# Nanobody design against a putative enzyme from Alphaproteobacteria

The surface covered by the starting nanobody is a stretch of β-strand and a neighbouring loop on the target, a putative enzyme from Alphaproteobacteria. All structures and outcomes here come from a computer model, and none is measured.

Target sequence, possibly a single domain: MQHDAITRAAGEGGASRFEDDAHVLTVRVYYEDTDAGGVVYYANYLKYAERARSAMLRLGGWENGRLTRGEYPGQDGGVMFVMRAFAVDYRRSAVLDDLLTVRTRVTRIKGATLEMAQTVMRGDEILVEAQAKLACVSATSLRPARIPEALRADLAARMR

Starting nanobody: QVQLQESGGGLVQAGGSLRLSCAASGSISPINAMGWYRQAPGKQRELLASINTYGLTGYADSVKDRFTISRDNAKNTVYLQINSLKPEDTAVYYCNSVNLLPNGFTEDYWGQGTQVTVSS

Computed backbone of the complex, before any changes:
């Protein structure tokens, strides 16, 4: 049974939440995210996407630091996720003060790999679509390692 | 790119010890892992020990009680202390480095190896 992550996230004001088969993170655009013209620099969408992936795991009770240190029951050593591919389709720009949502949906899970679809939105408007392919690796060697079974099962349950 | 230079191998009698060193130079990521492998003739390369930039270590069960890995991040150098050596430990020992890049990808580098020969 998953930990009390949903209750904890609700106490944080709903910025990170599950909706159906997706995770949603609310992100405000600040000066640090923009170029001189007030437009979000394209590389910062990768940062929003990473934050969203990490927020999804945290809301499910999975902290990257604890995973890295092997601290969850049943872990055989520490693990972390590394990027294998990230494909991005930039449709429209976000600008200073925009309130965005990043939707993250797990699309494929294998023993050591995880694929996700991520969409950055402003209201109902799609700004960026992305596909992430991640690999699970040993935290000590950075070589391929299996996704901890409890984590894999939790992620798989949310794909439905 | 990353260059790896191993040293410290040689001929040693059974029961002896050696300390292997591997100095890394070049474009080394802030988040990386370094490790030691060995390969005996006719066998697959075997991971012995690894250590990341935070000092977290991992060991193969076969060497857990006899080998110790450590690193000096300021020098980008990893060390493998190998004790209570047996003839079965005779192999070429390879240093490995894996960079974790800012975009999340990894890059893998290998040294040329250093021979360890354990006589009975």

Residues are numbered sequentially along each chain, without an antibody numbering scheme. At the start, the binder's CDR3 lies against target residues Val82 to Ala85, while CDR1 and CDR2 meet the loop from Ala139 to Arg143. Each candidate changes the binder and is compared with the working design, the best so far.

## 1. A33P and N103T

A33P in CDR1 with N103T in CDR3 gives a poorer predicted binder. Binder Ala33 rests on target Ser141 and Leu142, and Asn103 only grazes target Met83. The candidate cannot be placed reliably, so its contacts offer no explanation, though proline may strain the backbone.

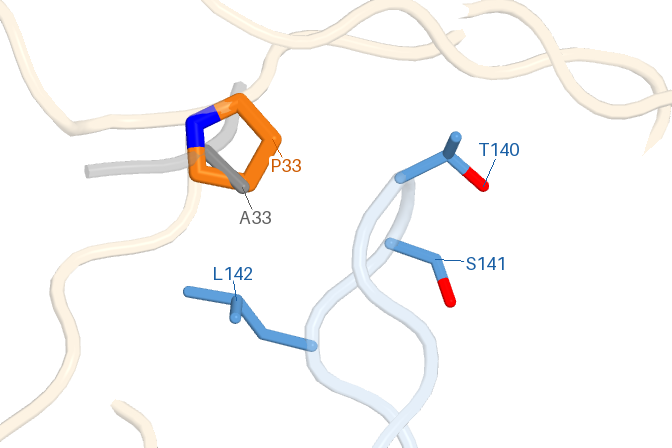
A33P beside target Thr140, Ser141 and Leu142, with the old side chain gray, the new one orange and target residues blue. In every panel, a dashed line is a polar contact in that particular model; the text counts only contacts that most of the models share.

## 2. T106L and D108E

Together, the CDR3 changes T106L and D108E are computed to be favorable. Binder Leu106 keeps threonine's contact with target Val82 and also reaches Leu142, while Glu108 preserves the salt bridge to target Arg143. Added hydrophobic packing may outweigh the loss of binder Ser50's and Leu56's contacts with target Thr140, but neither change is isolated. Both enter the working design.

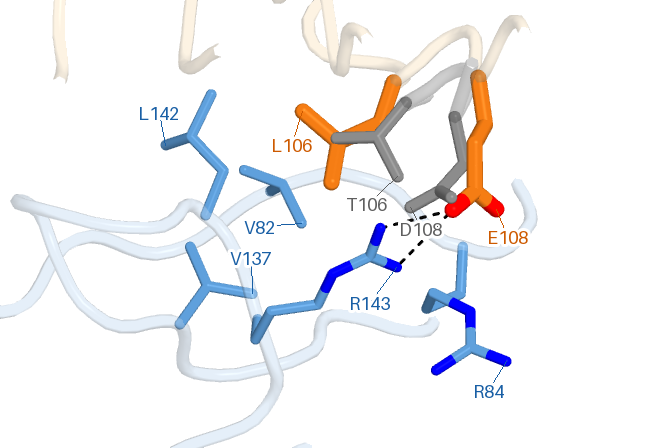
T106L and D108E with target Val82, Leu142 and Arg143.

## 3. A33V and N103T

With A33V and N103T, the nanobody is a far better predicted binder, and both changes are kept. The pose shifts. Binder Val33 sits against target Thr140 and Leu142, where alanine met Ser141 and Leu142. Binder Thr103, replacing a barely engaged asparagine, packs against target Leu46 and hydrogen-bonds through its backbone to Arg53.

In CDR2, Tyr54 gains target Thr68 and Arg69, and Ser50 recovers its bond to the target's Thr140 backbone, although binder Asn52 and Phe105 give up some packing. Engaging the target's helices plausibly explains the gain, with credit belonging to the pair.

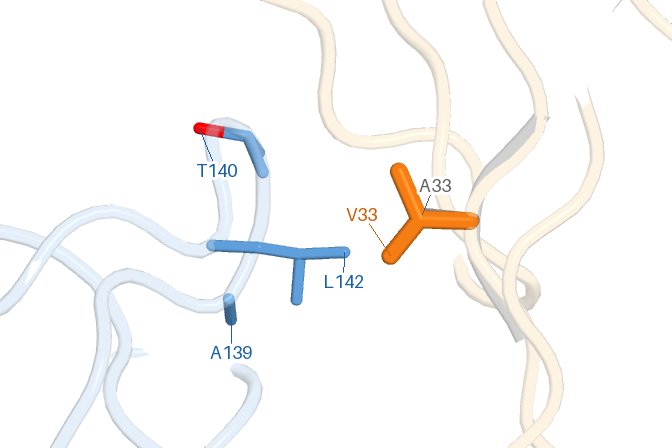
A33V near target Ala139, Thr140 and Leu142, with the old binder laid onto the new pose.

## 4. S50T

S50T in CDR2 is predicted to be harmless, with no real gain. Threonine keeps the hydrogen bond that serine makes to the backbone of target Thr140, and its extra methyl apparently adds little. Ser50 stays.

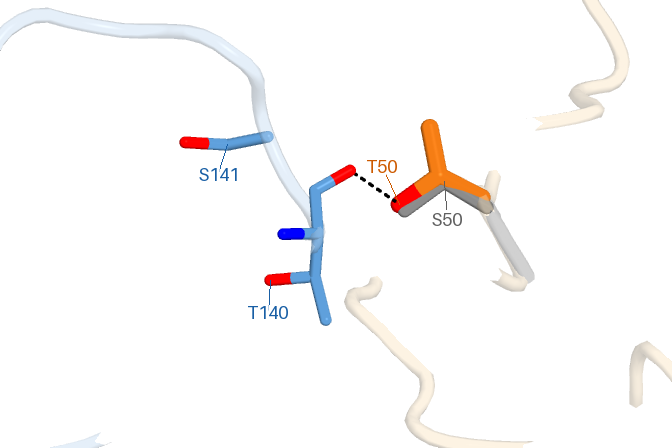
S50T next to target Thr140 and Ser141.

## 5. T103N and F105W

The model rates a candidate with T103N and F105W as less likely to bind. Binder Asn103 still touches target Leu46 but loses the backbone bond to Arg53. The bulkier Trp105 retains target Met83 and Ala85 while trading Phe86 for Arg84. Either loss could matter, and both changes are dropped.

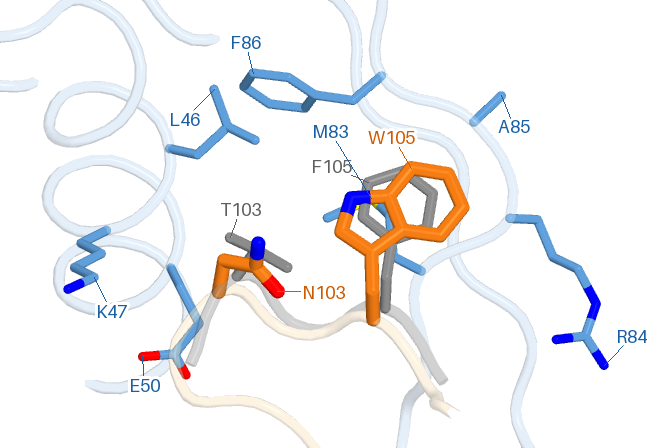
T103N and F105W with target Leu46 and Met83 through Phe86.

## 6. G104H

G104H in CDR3 is predicted to be severely damaging. Binder Gly104 forms a backbone-to-backbone hydrogen bond with target Met83, whereas the histidine candidate has no dependable pose. A side chain may hinder this close approach or the loop shape that permits it.

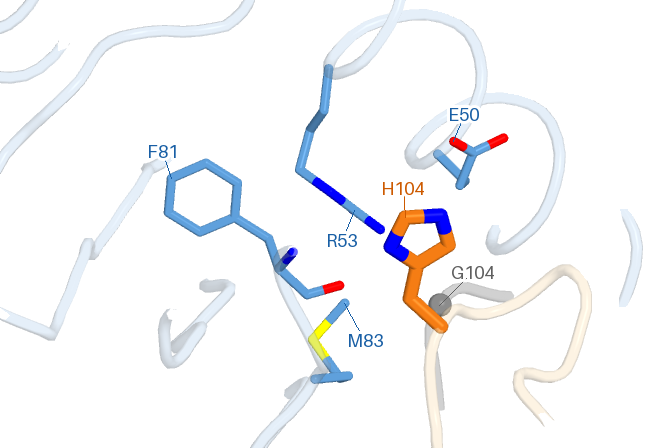
G104H among target Glu50, Arg53, Phe81 and Met83.

## 7. S50N

Predicted binding is essentially unchanged by S50N. Asparagine leans on target Thr140 without serine's hydrogen bond, and binder Leu56 loses target Arg69. Neither contact appears essential, but the working design keeps serine.

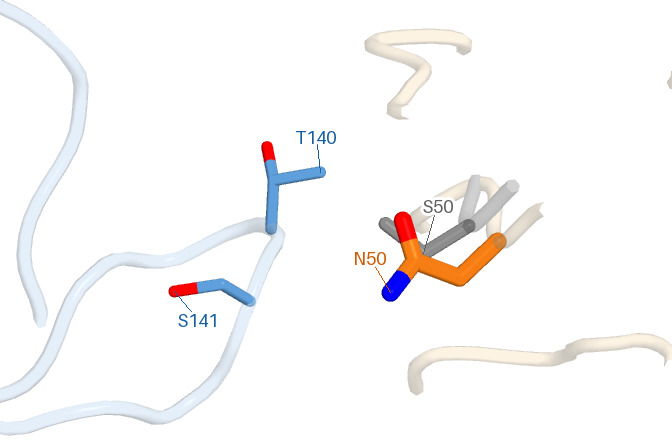
S50N beside target Thr140 and Ser141.

## 8. L56V and G104Y

Combining L56V in CDR2 with G104Y is computed to be unfavorable. Binder Val56 gives up target Arg69 and only brushes Thr140. Binder Tyr104 keeps the backbone bond to target Met83 and adds packing on Met80, so a large side chain can fit here, albeit in a shifted pose.

Binder Val33 and Leu100 gain contacts, but Ser50 loses its hydrogen bond, Asn52 switches its bond from target Ala139 to Thr140, and Tyr54 leaves target Thr68. The rearrangement may cost more than it returns, and neither change is kept.

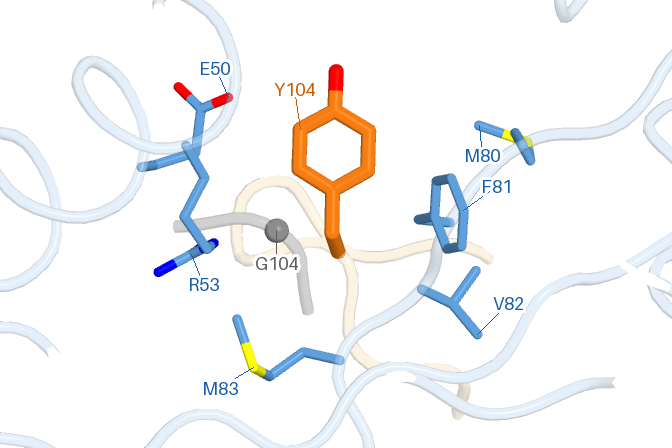
G104Y with target Glu50, Arg53 and Met80 through Met83.

## 9. T57Q

T57Q in CDR2 is predicted to be tolerated, without benefit. Both side chains make only glancing contact with target Thr140, which suggests a peripheral position. Thr57 remains.

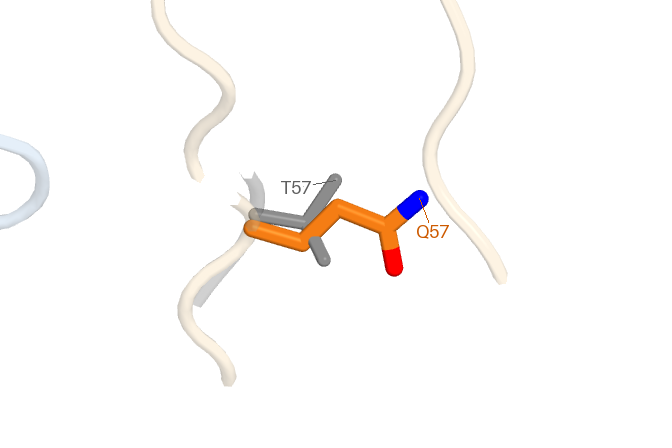
T57Q, with no target residue close enough to be drawn.

## 10. L56G

L56G leaves the nanobody about as likely to bind, by the model. Glycine forfeits leucine's packing against target Arg69 and scarcely meets Thr140, so that packing seems dispensable. With nothing gained, Leu56 stays.

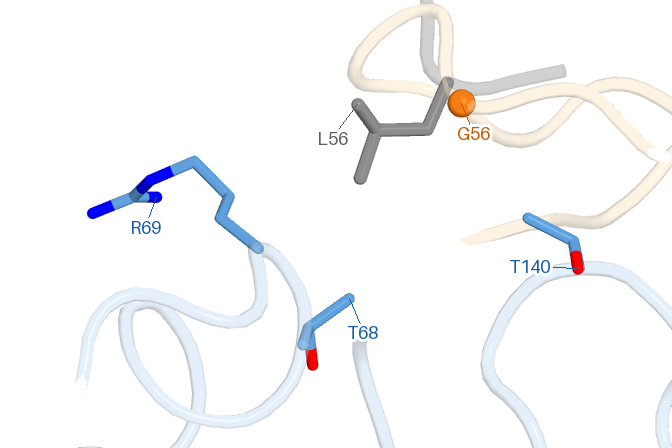
L56G near target Thr68, Arg69 and Thr140.

## 11. G104P

G104P makes a much poorer predicted binder, and the model finds no trustworthy pose. Proline lacks an amide hydrogen and restricts backbone angles, either of which could prevent the pairing that glycine makes with target Met83. All three replacements of Gly104 appear in weaker predicted binders, although tyrosine is never tested alone.

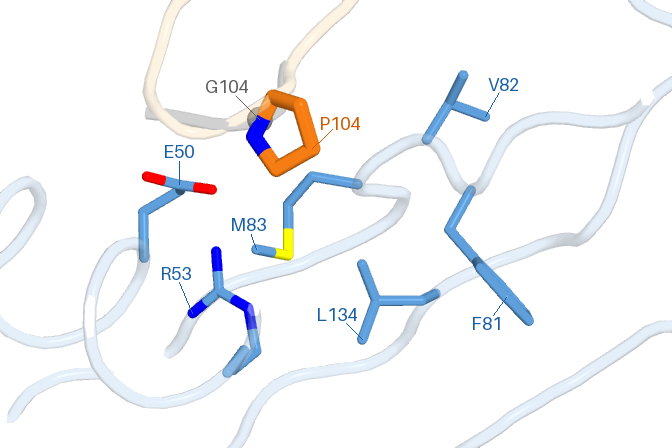
G104P with target Glu50, Arg53, Phe81, Val82 and Met83.

## 12. P102E

The CDR3 change P102E is computed to be neutral. Glutamate keeps proline's packing against target Lys47 and adds a salt bridge to it. The cost of shedding water, or of losing proline's rigidity, may cancel that attraction. Pro102 is retained.

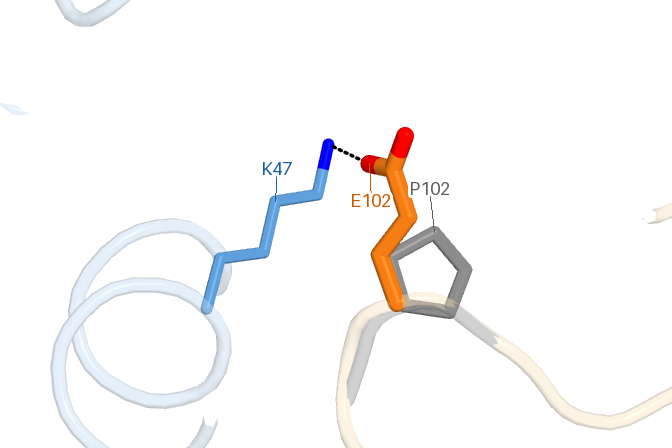
P102E beside target Lys47.

## 13. G58Y

G58Y in CDR2 is predicted to be advantageous. Where glycine hardly reaches target Thr140, tyrosine lies against Thr140 and Ser141 and hydrogen-bonds to Arg143. A broad ring with a polar tip seems well suited to this polar loop. This single change joins the working design.

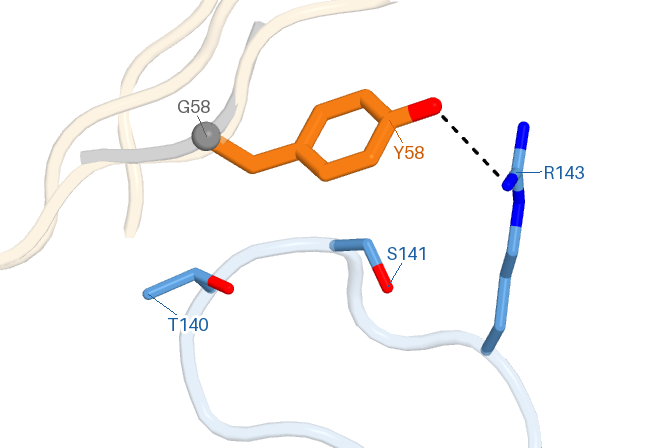
G58Y against target Thr140, Ser141 and Arg143.

## 14. L100R and F105S

L100R with F105S, both in CDR3, is predicted to be harmful. Binder Leu100 only skims target Val82, whereas arginine forms a salt bridge with target Glu50, packs against Met80 and bonds to the Phe81 backbone. Binder Ser105, however, loses the ring's packing on target Met83, Ala85 and Phe86. That loss probably outweighs the new contacts, though arginine's own effect is unknown. Neither change is kept.

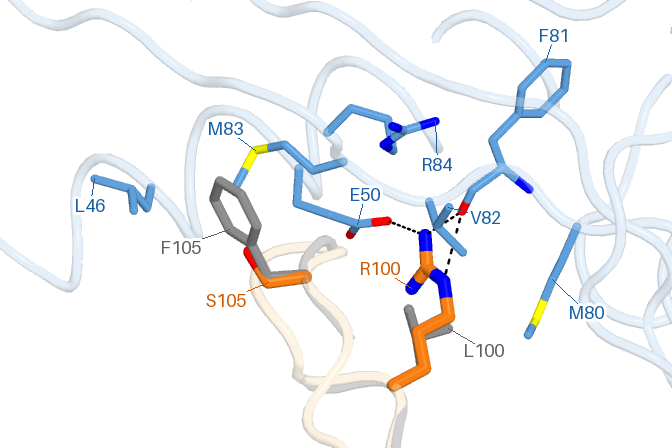
L100R and F105S with target Glu50 and Met80 through Arg84.

## 15. Y54L and L56V

By the model, Y54L with L56V makes binding far less likely. Binder Leu54 still meets target Thr68 and Arg69, while Val56 moves from Arg69 to Thr140. Binder Val33 gains that same threonine, and Tyr58 loses it.

These modest differences do not fully explain the drop. Since glycine is tolerated at 56, suspicion falls on the missing ring at 54, but the branched valine could also interfere. Both changes are discarded.

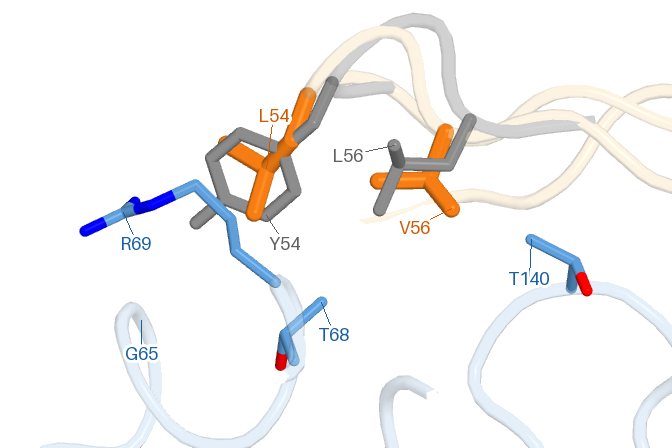
Y54L and L56V near target Gly65, Thr68, Arg69 and Thr140.

## 16. V33A and T103N

Restoring the starting residues through V33A and T103N is computed to be strongly unfavorable. Binder Ala33 still contacts target Leu142, but Asn103 loses the bond to target Arg53 and barely reaches Leu46 and Met83.

Elsewhere, binder Tyr58 loses target Ser141 and Arg143, and Pro102 loses Lys47, despite small packing gains at binder 105 and 106. Val33 and Thr103 stay, and together they appear to seat the binder for its other contacts.

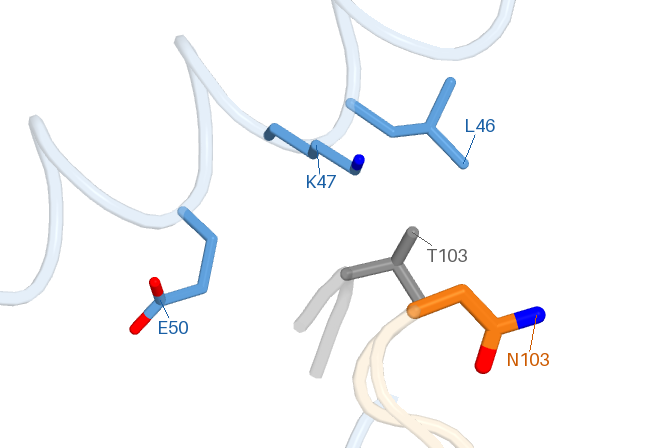
T103N near target Leu46, Lys47 and Glu50.

## 17. Y54R and L100S

Y54R with L100S yields a far poorer predicted binder. Binder Tyr54 lies against target Thr68 and Arg69, and Leu100 has just a light contact with target Val82. The candidate has no reliable pose to inspect. Arginine might be repelled by Arg69, though serine could also unsettle CDR3.

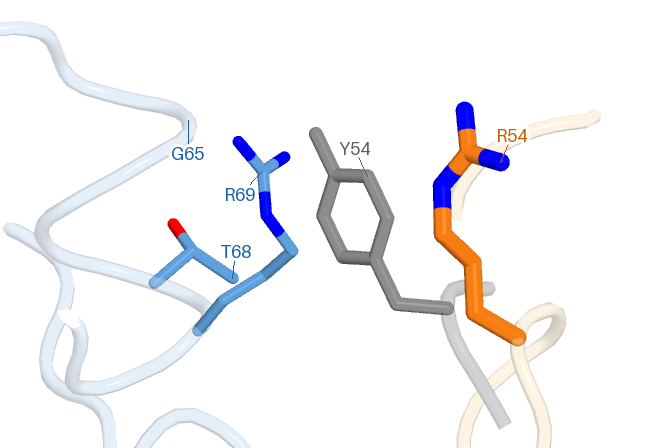
Y54R beside target Gly65, Thr68 and Arg69.

## 18. F105I

F105I alone is predicted to be damaging. Isoleucine holds target Met83 but misses Ala85 and Phe86. Hydrophobicity by itself seems insufficient, and phenylalanine's reach and flat shape probably suit this strand. Phe105 stays.

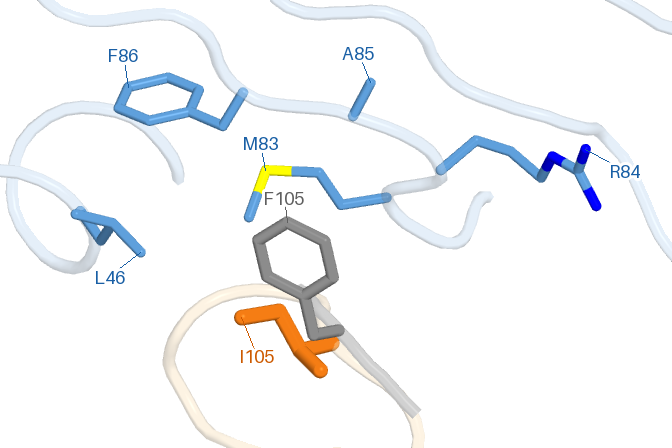
F105I with target Leu46 and Met83 through Phe86.

## The final design and what the target favors

The best design overall is candidate 13, carrying A33V, G58Y, N103T, T106L and D108E. It is a far better predicted binder than the starting nanobody, and its interface is modelled with confidence.

Final nanobody: QVQLQESGGGLVQAGGSLRLSCAASGSISPINVMGWYRQAPGKQRELLASINTYGLTYYADSVKDRFTISRDNAKNTVYLQINSLKPEDTAVYYCNSVNLLPTGFLEEYWGQGTQVTVSS

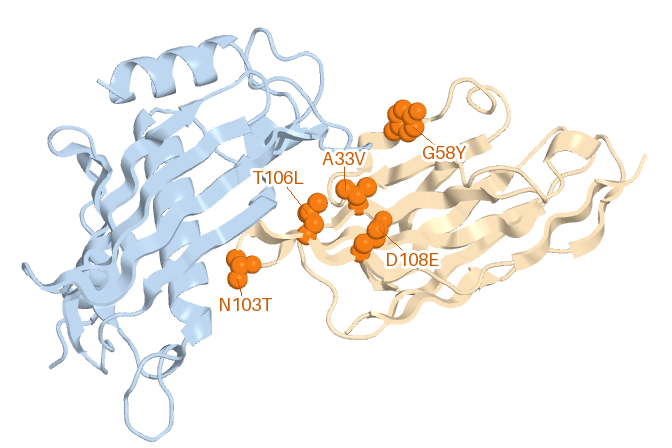
The whole final complex, with the target pale blue, the binder pale orange and side chains that differ from the start as orange spheres.

Along the target's strand, the predictions favor a CDR3 with glycine at 104 to pair with Met83, phenylalanine at 105 to span Met83, Ala85 and Phe86, and leucine at 106 against Val82. Leu106 is supported only jointly with Glu108, whose salt bridge is absent from the final contacts.

At the target's helices, they favor binder Thr103 against Leu46 and Arg53, in combination with Val33, and probably a tyrosine ring at 54 against Thr68 and Arg69. On the target's loop, binder Val33 and Val98 cover Leu142, Ser50 and Asn52 bond to the backbone, and Tyr58 supplies a ring and a hydrogen bond to Arg143.

Binder positions 50, 56, 57 and 102 accept the single changes tried, without predicted gain. The predictions argue against histidine or proline at 104 and smaller side chains at 105, and less directly against proline at 33 or giving up Tyr54. A new salt bridge is not, by itself, a reason to expect tighter binding on this surface.